# Refining a minibinder against a CBS domain-containing protein

The target is a CBS domain-containing protein from Actinomycetes: MRARDILSRPVVTVRRDTALTDAVALLTGHGFAALPVVDERERVVGILSESDAMAAIESGREAGIVEVAMSTPVSVVEPTTEVPEMVKVMLDHHRRSVPVVEAGVLVGIVARRDLLRALARDEQALEARVYSLLEDYSGSHRQWDVEVVDSNVTIRGICADEAEQRVLAAITRTIPGVGEVRVVDTAAIPSDQ

The starting design is a 63-residue minibinder: MRFTRRMVERKQRENQAALRRYREARRSGEDYDAVAARIEELSAYIQLARMALADGGWEDDDQ

Predicted starting complex, target first:
Amino acid sequence: MRARDILSRPVVTVRRDTALTDAVALLTGHGFAALPVVDERERVVGILSESDAMAAIESGREAGIVEVAMSTPVSVVEPTTEVPEMVKVMLDHHRRSVPVVEAGVLVGIVARRDLLRALARDEQALEARVYSLLEDYSGSHRQWDVEVVDSNVTIRGICADEAEQRVLAAITRTIPGVGEVRVVDTAAIPSDQ
Amino acid sequence: MRFTRRMVERKQRENQAALRRYREARRSGEDYDAVAARIEELSAYIQLARMALADGGWEDDDQ
């Protein structure tokens, strides 16, 4: 799994000469952990975190520009960078997000939350956890067919009623990294209708 | 909202107990609507708590 598979687009960015108050409004208005700082050629020249912005405000520099508050140098990754390496970059540099750069140009951003979801949503491991849950529930997972696509789980099988469908969906959602859950009662699908 | 591992573990134990009651009620033909609704509530709490722990940083018992 690579940065290309989990990055966010389009990336909200700022410039060095962006007013710090405008950058703070972007951070707080969208709940972003950080903003990449780019030049006119979309090259990453820095990053502005909530912590950076707060430090500048505390030092009386809220009337300044992003450049005086931003962090440099900034660690970046490529679209082909694998998840374990991205985790290492974030841990080593104490960052909650990392810009993704291709040929010197910003193409996306990966947040720590996206990495944690990616580590939990290895589709093979996720499928195995769902089958283990179904085995605990019904004593055997053989009556269930599980499909995992992009962290979305579909469980197919014969359900006693709609309450069982809701219960299975609910307990499956407790598995870390699971997105949407659908339970399909195969007994309710008319074969000759 | 701030969650701890212990809060999540307690809710997981409650959910497991509710799931056992649900299966017994279903087997015996008893009404299970209330316990099914309780499982849905507990499961939503656990899901929210795990997402918050993943997003809010590391509140491990090891710290």

The site lies along a target helix that presents R166, V167, A170, I171, R173 and T174. Around it are the target's Y137, on another helix, and loops carrying D161 and P176. The binder meets this surface with two helices and the loop between them: helix 1 faces Y137, while helix 2 runs from R166 toward P176.

All structures and outcomes here are computed rather than measured, so each statement about binding is a prediction drawn from a modelled interface. Each round makes one or more substitutions in the running best, initially the starting design, and is compared with it.

## Round 1: R26→N/A36→L

The binder's R26, on helix 1, grazes target Y137, A160 and E164, and A36, on helix 2, only just reaches target V167. With both replaced, computed binding is essentially unchanged, and the starting design remains the running best. The binder settles in a different orientation, where neither new side chain keeps hold of the target.

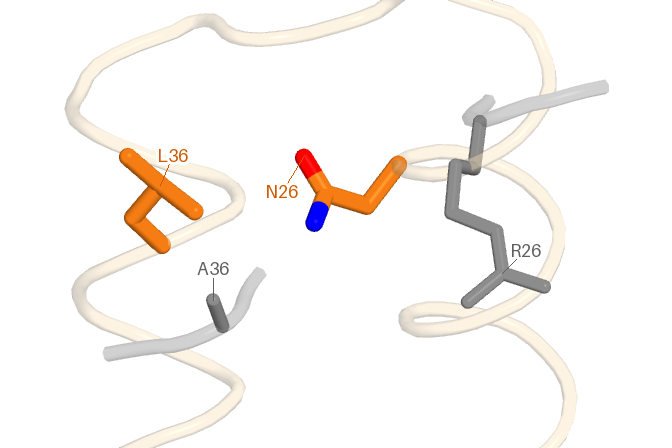
R26→N/A36→L, with the old binder laid onto the new pose, old side chains gray and new ones orange; target residues, blue in the close-ups, are too distant to appear here. These views use one predicted model apiece and draw its polar contacts as dashes; the discussion ignores those that don't recur across predictions.

## Round 2: R23→L

R23, on helix 1, lies against target Y137 and hydrogen-bonds to its backbone. The substitution is predicted to strengthen binding, and this design becomes the running best.

Leucine gives up the hydrogen bond but stays against Y137 as the binder adjusts its position. A compact nonpolar side chain may suit this aromatic neighbour better than a long, charged one, which is costly to immobilize and shield from water.

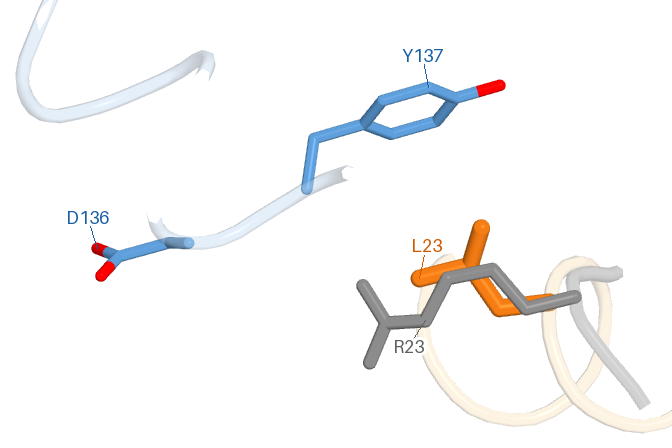
R23→L beside target D136 and Y137.

## Round 3: Q12→R/R50→N

Q12, on helix 1, has no lasting contact with the target. R50, on helix 2, rests on target P176 and hydrogen-bonds to the backbone of T174. Computed binding goes down, and the pair is dropped.

The binder docks differently, with neither R12 nor N50 engaging the target. Because the substitutions arrive together, this round cannot assign the loss to either.

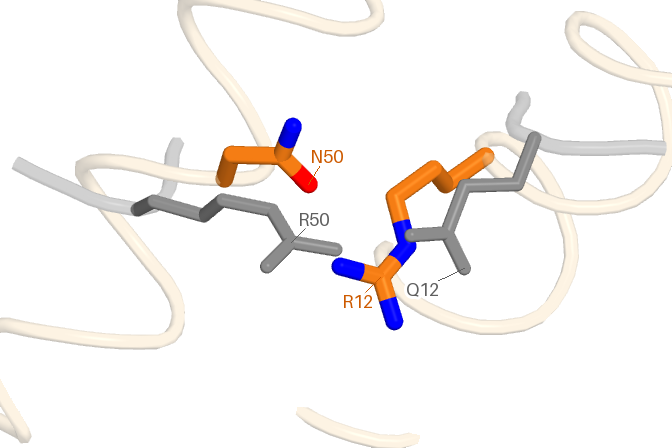
Q12→R/R50→N, with the old binder laid onto the new pose and no target residue near enough to draw.

## Round 4: A36→V

The methyl group of A36, on helix 2, makes only glancing contact with target V167. With valine there, computed binding goes up, and V36 joins L23 in the running best.

Valine nestles against target R166 and V167. The binder moves somewhat, and its Y32 stops leaning on target D161. The two added methyl groups plausibly fill space that alanine leaves empty. Bulk alone may not suffice, since leucine brings no gain in round 1, although it comes with a second substitution there.

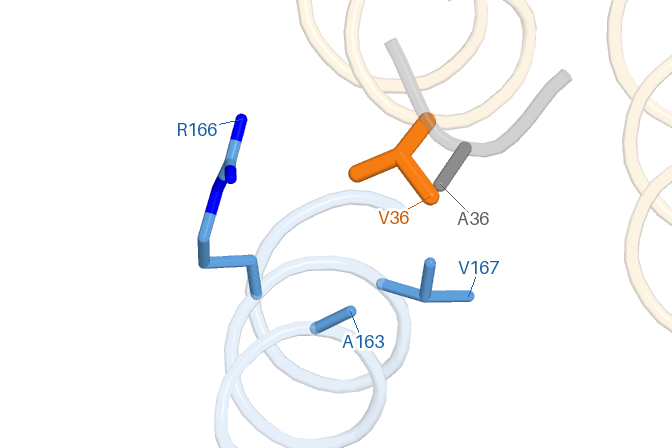
A36→V with target A163, R166 and V167.

## Round 5: Q12→R/S43→G

Q12 still has no regular partner on the target, whereas S43, on helix 2, sits against target A170 and hydrogen-bonds to its backbone. The pair is predicted to weaken binding greatly and is discarded.

R12 finds no partner either, and G43 merely brushes target A170, R173 and T174. The serine's hydrogen bond is gone, but the most visible change in a double substitution need not be the cause of its outcome.

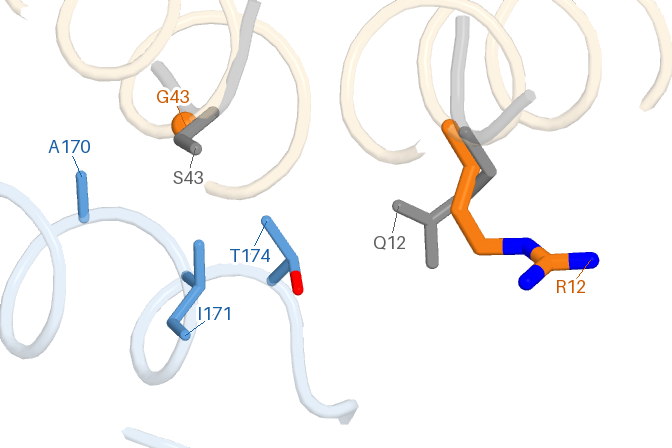
Q12→R/S43→G, shown with target A170, I171 and T174.

## Round 6: Y32→F/R50→N

Y32, in the binder's loop, hydrogen-bonds to target D161 and lies against A163. R50 holds the backbone of target T174 and rests on P176. Computed binding goes up sharply, and both substitutions enter the running best.

F32 retains the A163 contact but lacks the hydroxyl that bonded to D161, while the shorter N50 reproduces both of arginine's contacts. Elsewhere, binder R26 trades its hydrogen bond to target Y137 and its salt bridge with E164 for a salt bridge with D161. Binder Q47 gains a hydrogen bond to the backbone of target G179.

Removing the hydroxyl may free D161 for a charged partner, though neither substitution can be credited alone. R50→N also appears in round 3, so the loss there probably depends on its companion or on the earlier background.

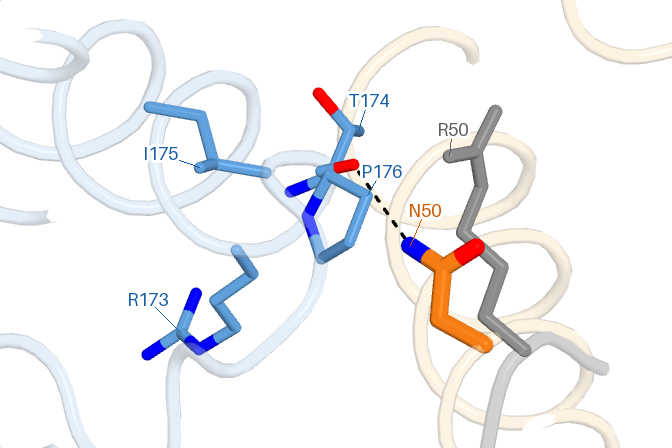
R50→N with target R173, T174, I175 and P176, the old binder laid onto the new pose.

## Round 7: S43→V/I46→L

These positions are one turn apart on helix 2. S43 touches target A170 and bonds to its backbone, and I46 lies against target T174. Computed binding drops steeply, so the running best stands.

Both new side chains contact T174, and V43 still meets A170, without the hydrogen bond. Other contacts suffer: binder I39 leaves target V167, binder E40 no longer lies against target R166, and binder Q47 loses its bond to the backbone of target V178. Branched valine may wedge the helices apart, though leucine's different shape could contribute.

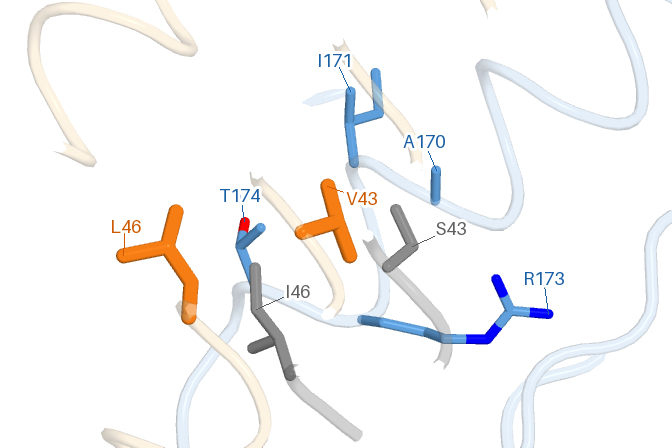
S43→V/I46→L facing target A170, I171, R173 and T174.

## Round 8: E40→R

E40, on helix 2, lies alongside target R166 and forms a salt bridge with it. Reversing the charge is predicted to weaken binding severely, and glutamate stays.

The binder adopts another placement, with R40 against target P84. The likely cause is that attraction to R166 becomes repulsion, making the original arrangement unfavorable.

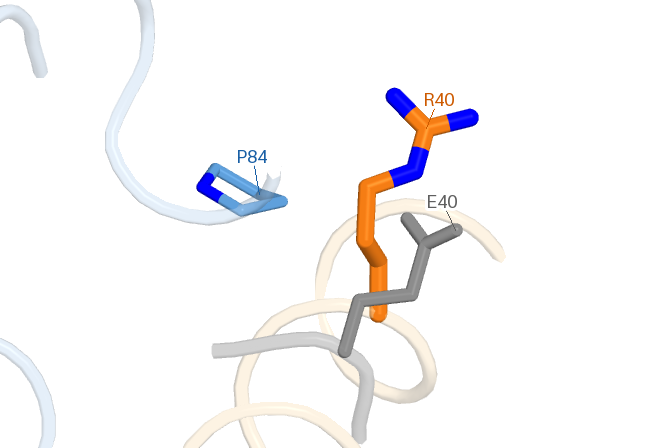
E40→R beside target P84, with the old binder laid onto the new pose.

## Round 9: E40→P/N50→R

E40 pairs with target R166, while N50, farther along helix 2, touches target P176 and bonds to the T174 backbone. Computed binding goes down by a wide margin, and neither substitution is kept.

The variant cannot be placed reliably on the target, so its contacts are unknown. Proline is the likelier culprit: it removes the negative charge and lacks the backbone NH needed within a helix, whereas arginine at 50 is accommodated in earlier designs.

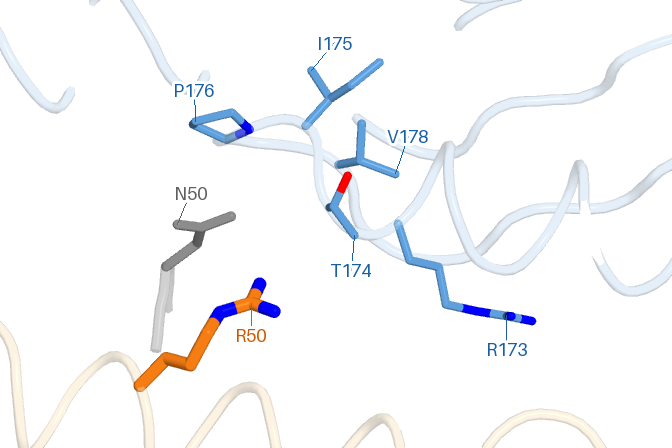
N50→R with target R173, T174, I175, P176 and V178, the variant laid onto the earlier design's pose.

## Round 10: I46→V

I46, on helix 2, leans on target T174. Shortening it by one carbon leaves computed binding about level, and the running best keeps isoleucine. Valine still reaches T174, which suggests that the extra carbon contributes little.

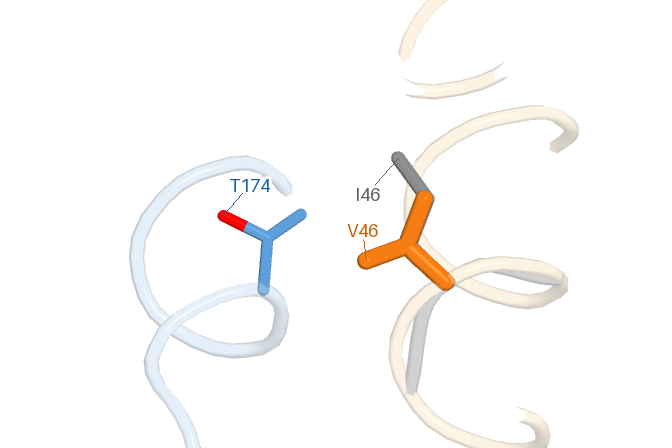
I46→V next to target T174, with the old binder laid onto the new pose.

## Round 11: S43→G

S43, which contacts target A170 and bonds to its backbone, is now replaced on its own. Predicted binding hardly moves, and serine is retained.

G43 only skims target A170, R173 and T174, so the hydrogen bond appears dispensable, and smallness may matter more here. This casts suspicion on Q12→R, present in both rounds 3 and 5. The running best has changed since then, however, and the contacts at position 12 offer no explanation.

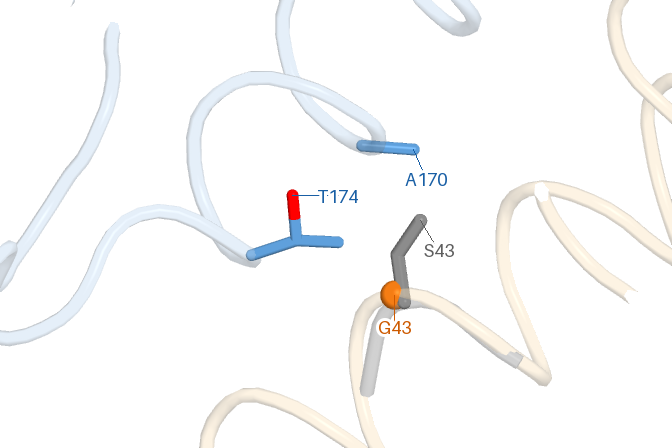
S43→G near target A170 and T174, with the old binder laid onto the new pose.

## Round 12: R5→P

R5, early in helix 1, has a marginal contact with target L91. Computed binding stays much the same, and the substitution is not carried forward. P5 makes no persistent contact. Proline is probably tolerated because this position is peripheral and near the start of a helix, where it disrupts less.

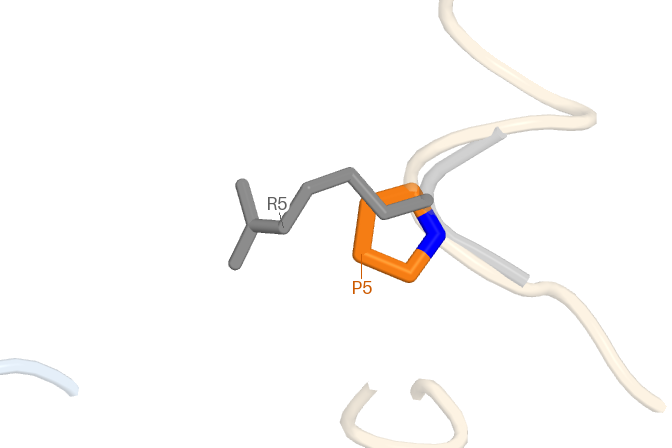
R5→P, with the old binder laid onto the new pose and no target residue within drawing range.

## Round 13: R38→Y/N50→E

On helix 2, R38 does not consistently touch the target, while N50 bonds to the backbone of target T174 and rests on P176. The pair is predicted to weaken binding and is set aside.

Y38 remains unengaged, and E50 keeps only a faint contact with P176. The binder slides, parting its I39 from target V167. Unlike asparagine and arginine, a charged glutamate cannot donate a side-chain hydrogen bond to a backbone carbonyl. That could explain the loss, although an effect of Y38 is not excluded.

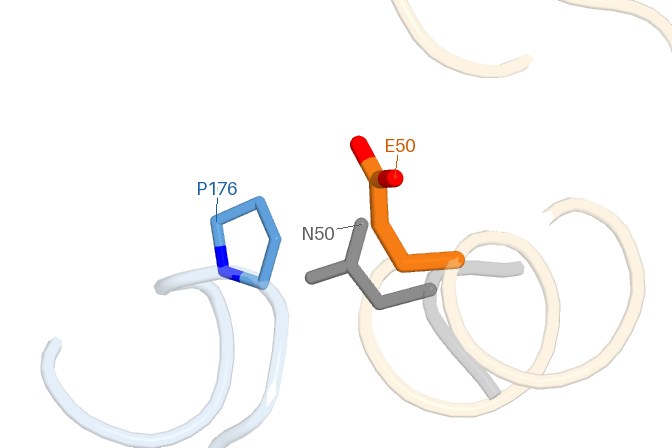
N50→E beside target P176, with the old binder laid onto the new pose.

## Round 14: L23→F/L53→P

L23, on helix 1, lies against target Y137, and L53, late in helix 2, grazes target L116. There is no clear change in computed binding, so both leucines stay.

F23 keeps the Y137 contact, and P53 has no stable partner. As the binder resettles, its L19 leaves target Y137 and I171, and its I39 leaves target V167. The contacts do not explain why these losses cost so little.

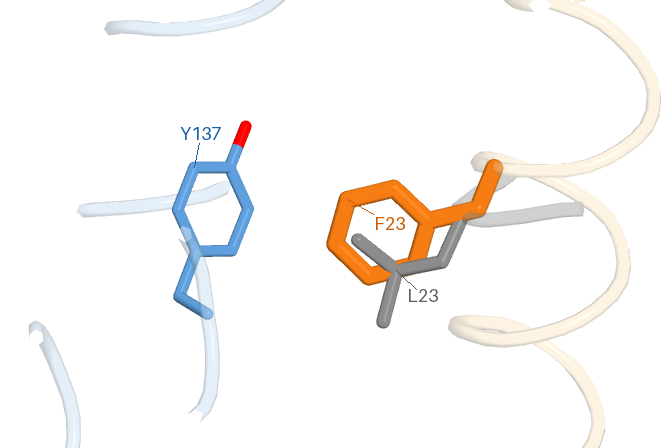
L23→F alongside target Y137.

## Round 15: A37→K

A37, on helix 2, is just within reach of target R166. Computed binding holds roughly steady, and alanine is kept. K37 touches R166 just as lightly, and its flexible side chain can presumably turn its positive charge toward water.

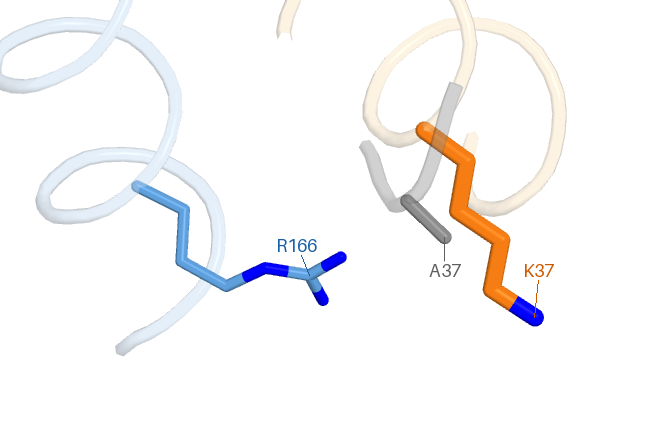
A37→K near target R166.

## Round 16: F32→H

F32, in the binder's loop, rests against target A163. Histidine is predicted to weaken binding substantially, and the running best keeps phenylalanine.

The binder takes up a different orientation, with H32 no longer seated on the target. A smaller, more polar ring is probably a poorer match for the methyl group of A163, which both tyrosine and phenylalanine can contact.

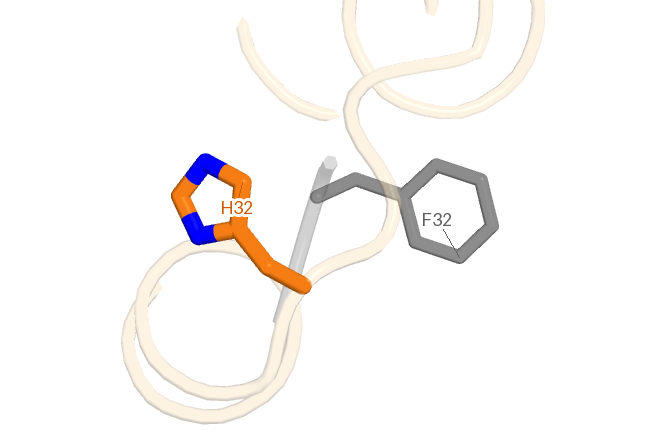
F32→H, with the old binder laid onto the new pose and no target residue close enough to show.

## The final design

The overall best is the design from round 6, carrying R23→L/Y32→F/A36→V/R50→N. Its computed binding is far stronger than that of the starting design, and its interface is predicted with confidence.

Its sequence is: MRFTRRMVERKQRENQAALRRYLEARRSGEDFDAVVARIEELSAYIQLANMALADGGWEDDDQ

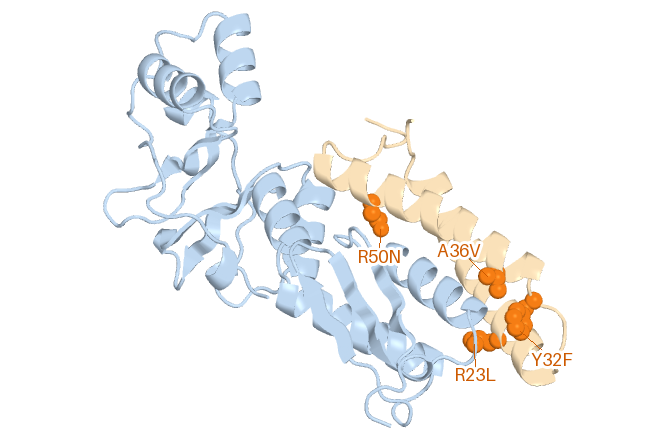
The whole final complex, with the target pale blue, the binder pale orange and side chains that differ from the start as orange spheres.

## What this target wants from a binder

The predictions favor nonpolar contact around target Y137, A163 and V167. The binder's L19, Y22 and L23 gather around Y137, with leucine preferred to arginine at 23. Phenylalanine at 32 covers A163 and fares far better than histidine. Valine at 36 improves on alanine and joins binder Y22 and I39 against V167.

Around this patch, the favored design offers complementary charges: binder E40 for target R166, and binder R26 for target D161. Farther along helix 2, the predictions suggest serine or glycine at 43, opposite target A170, and isoleucine or valine at 46, against target T174. Hydrogen-bonding side chains then engage the target's backbone, Q47 at V178 and G179, and N50 at T174. Binder positions 19, 22, 39 and 47 are never varied, so their roles rest on modelled contacts alone.

The predictions argue most clearly against arginine at 40 and histidine at 32. Proline at 40, valine at 43, glutamate at 50 and arginine at 12 also look unfavorable, though each is seen only in paired substitutions.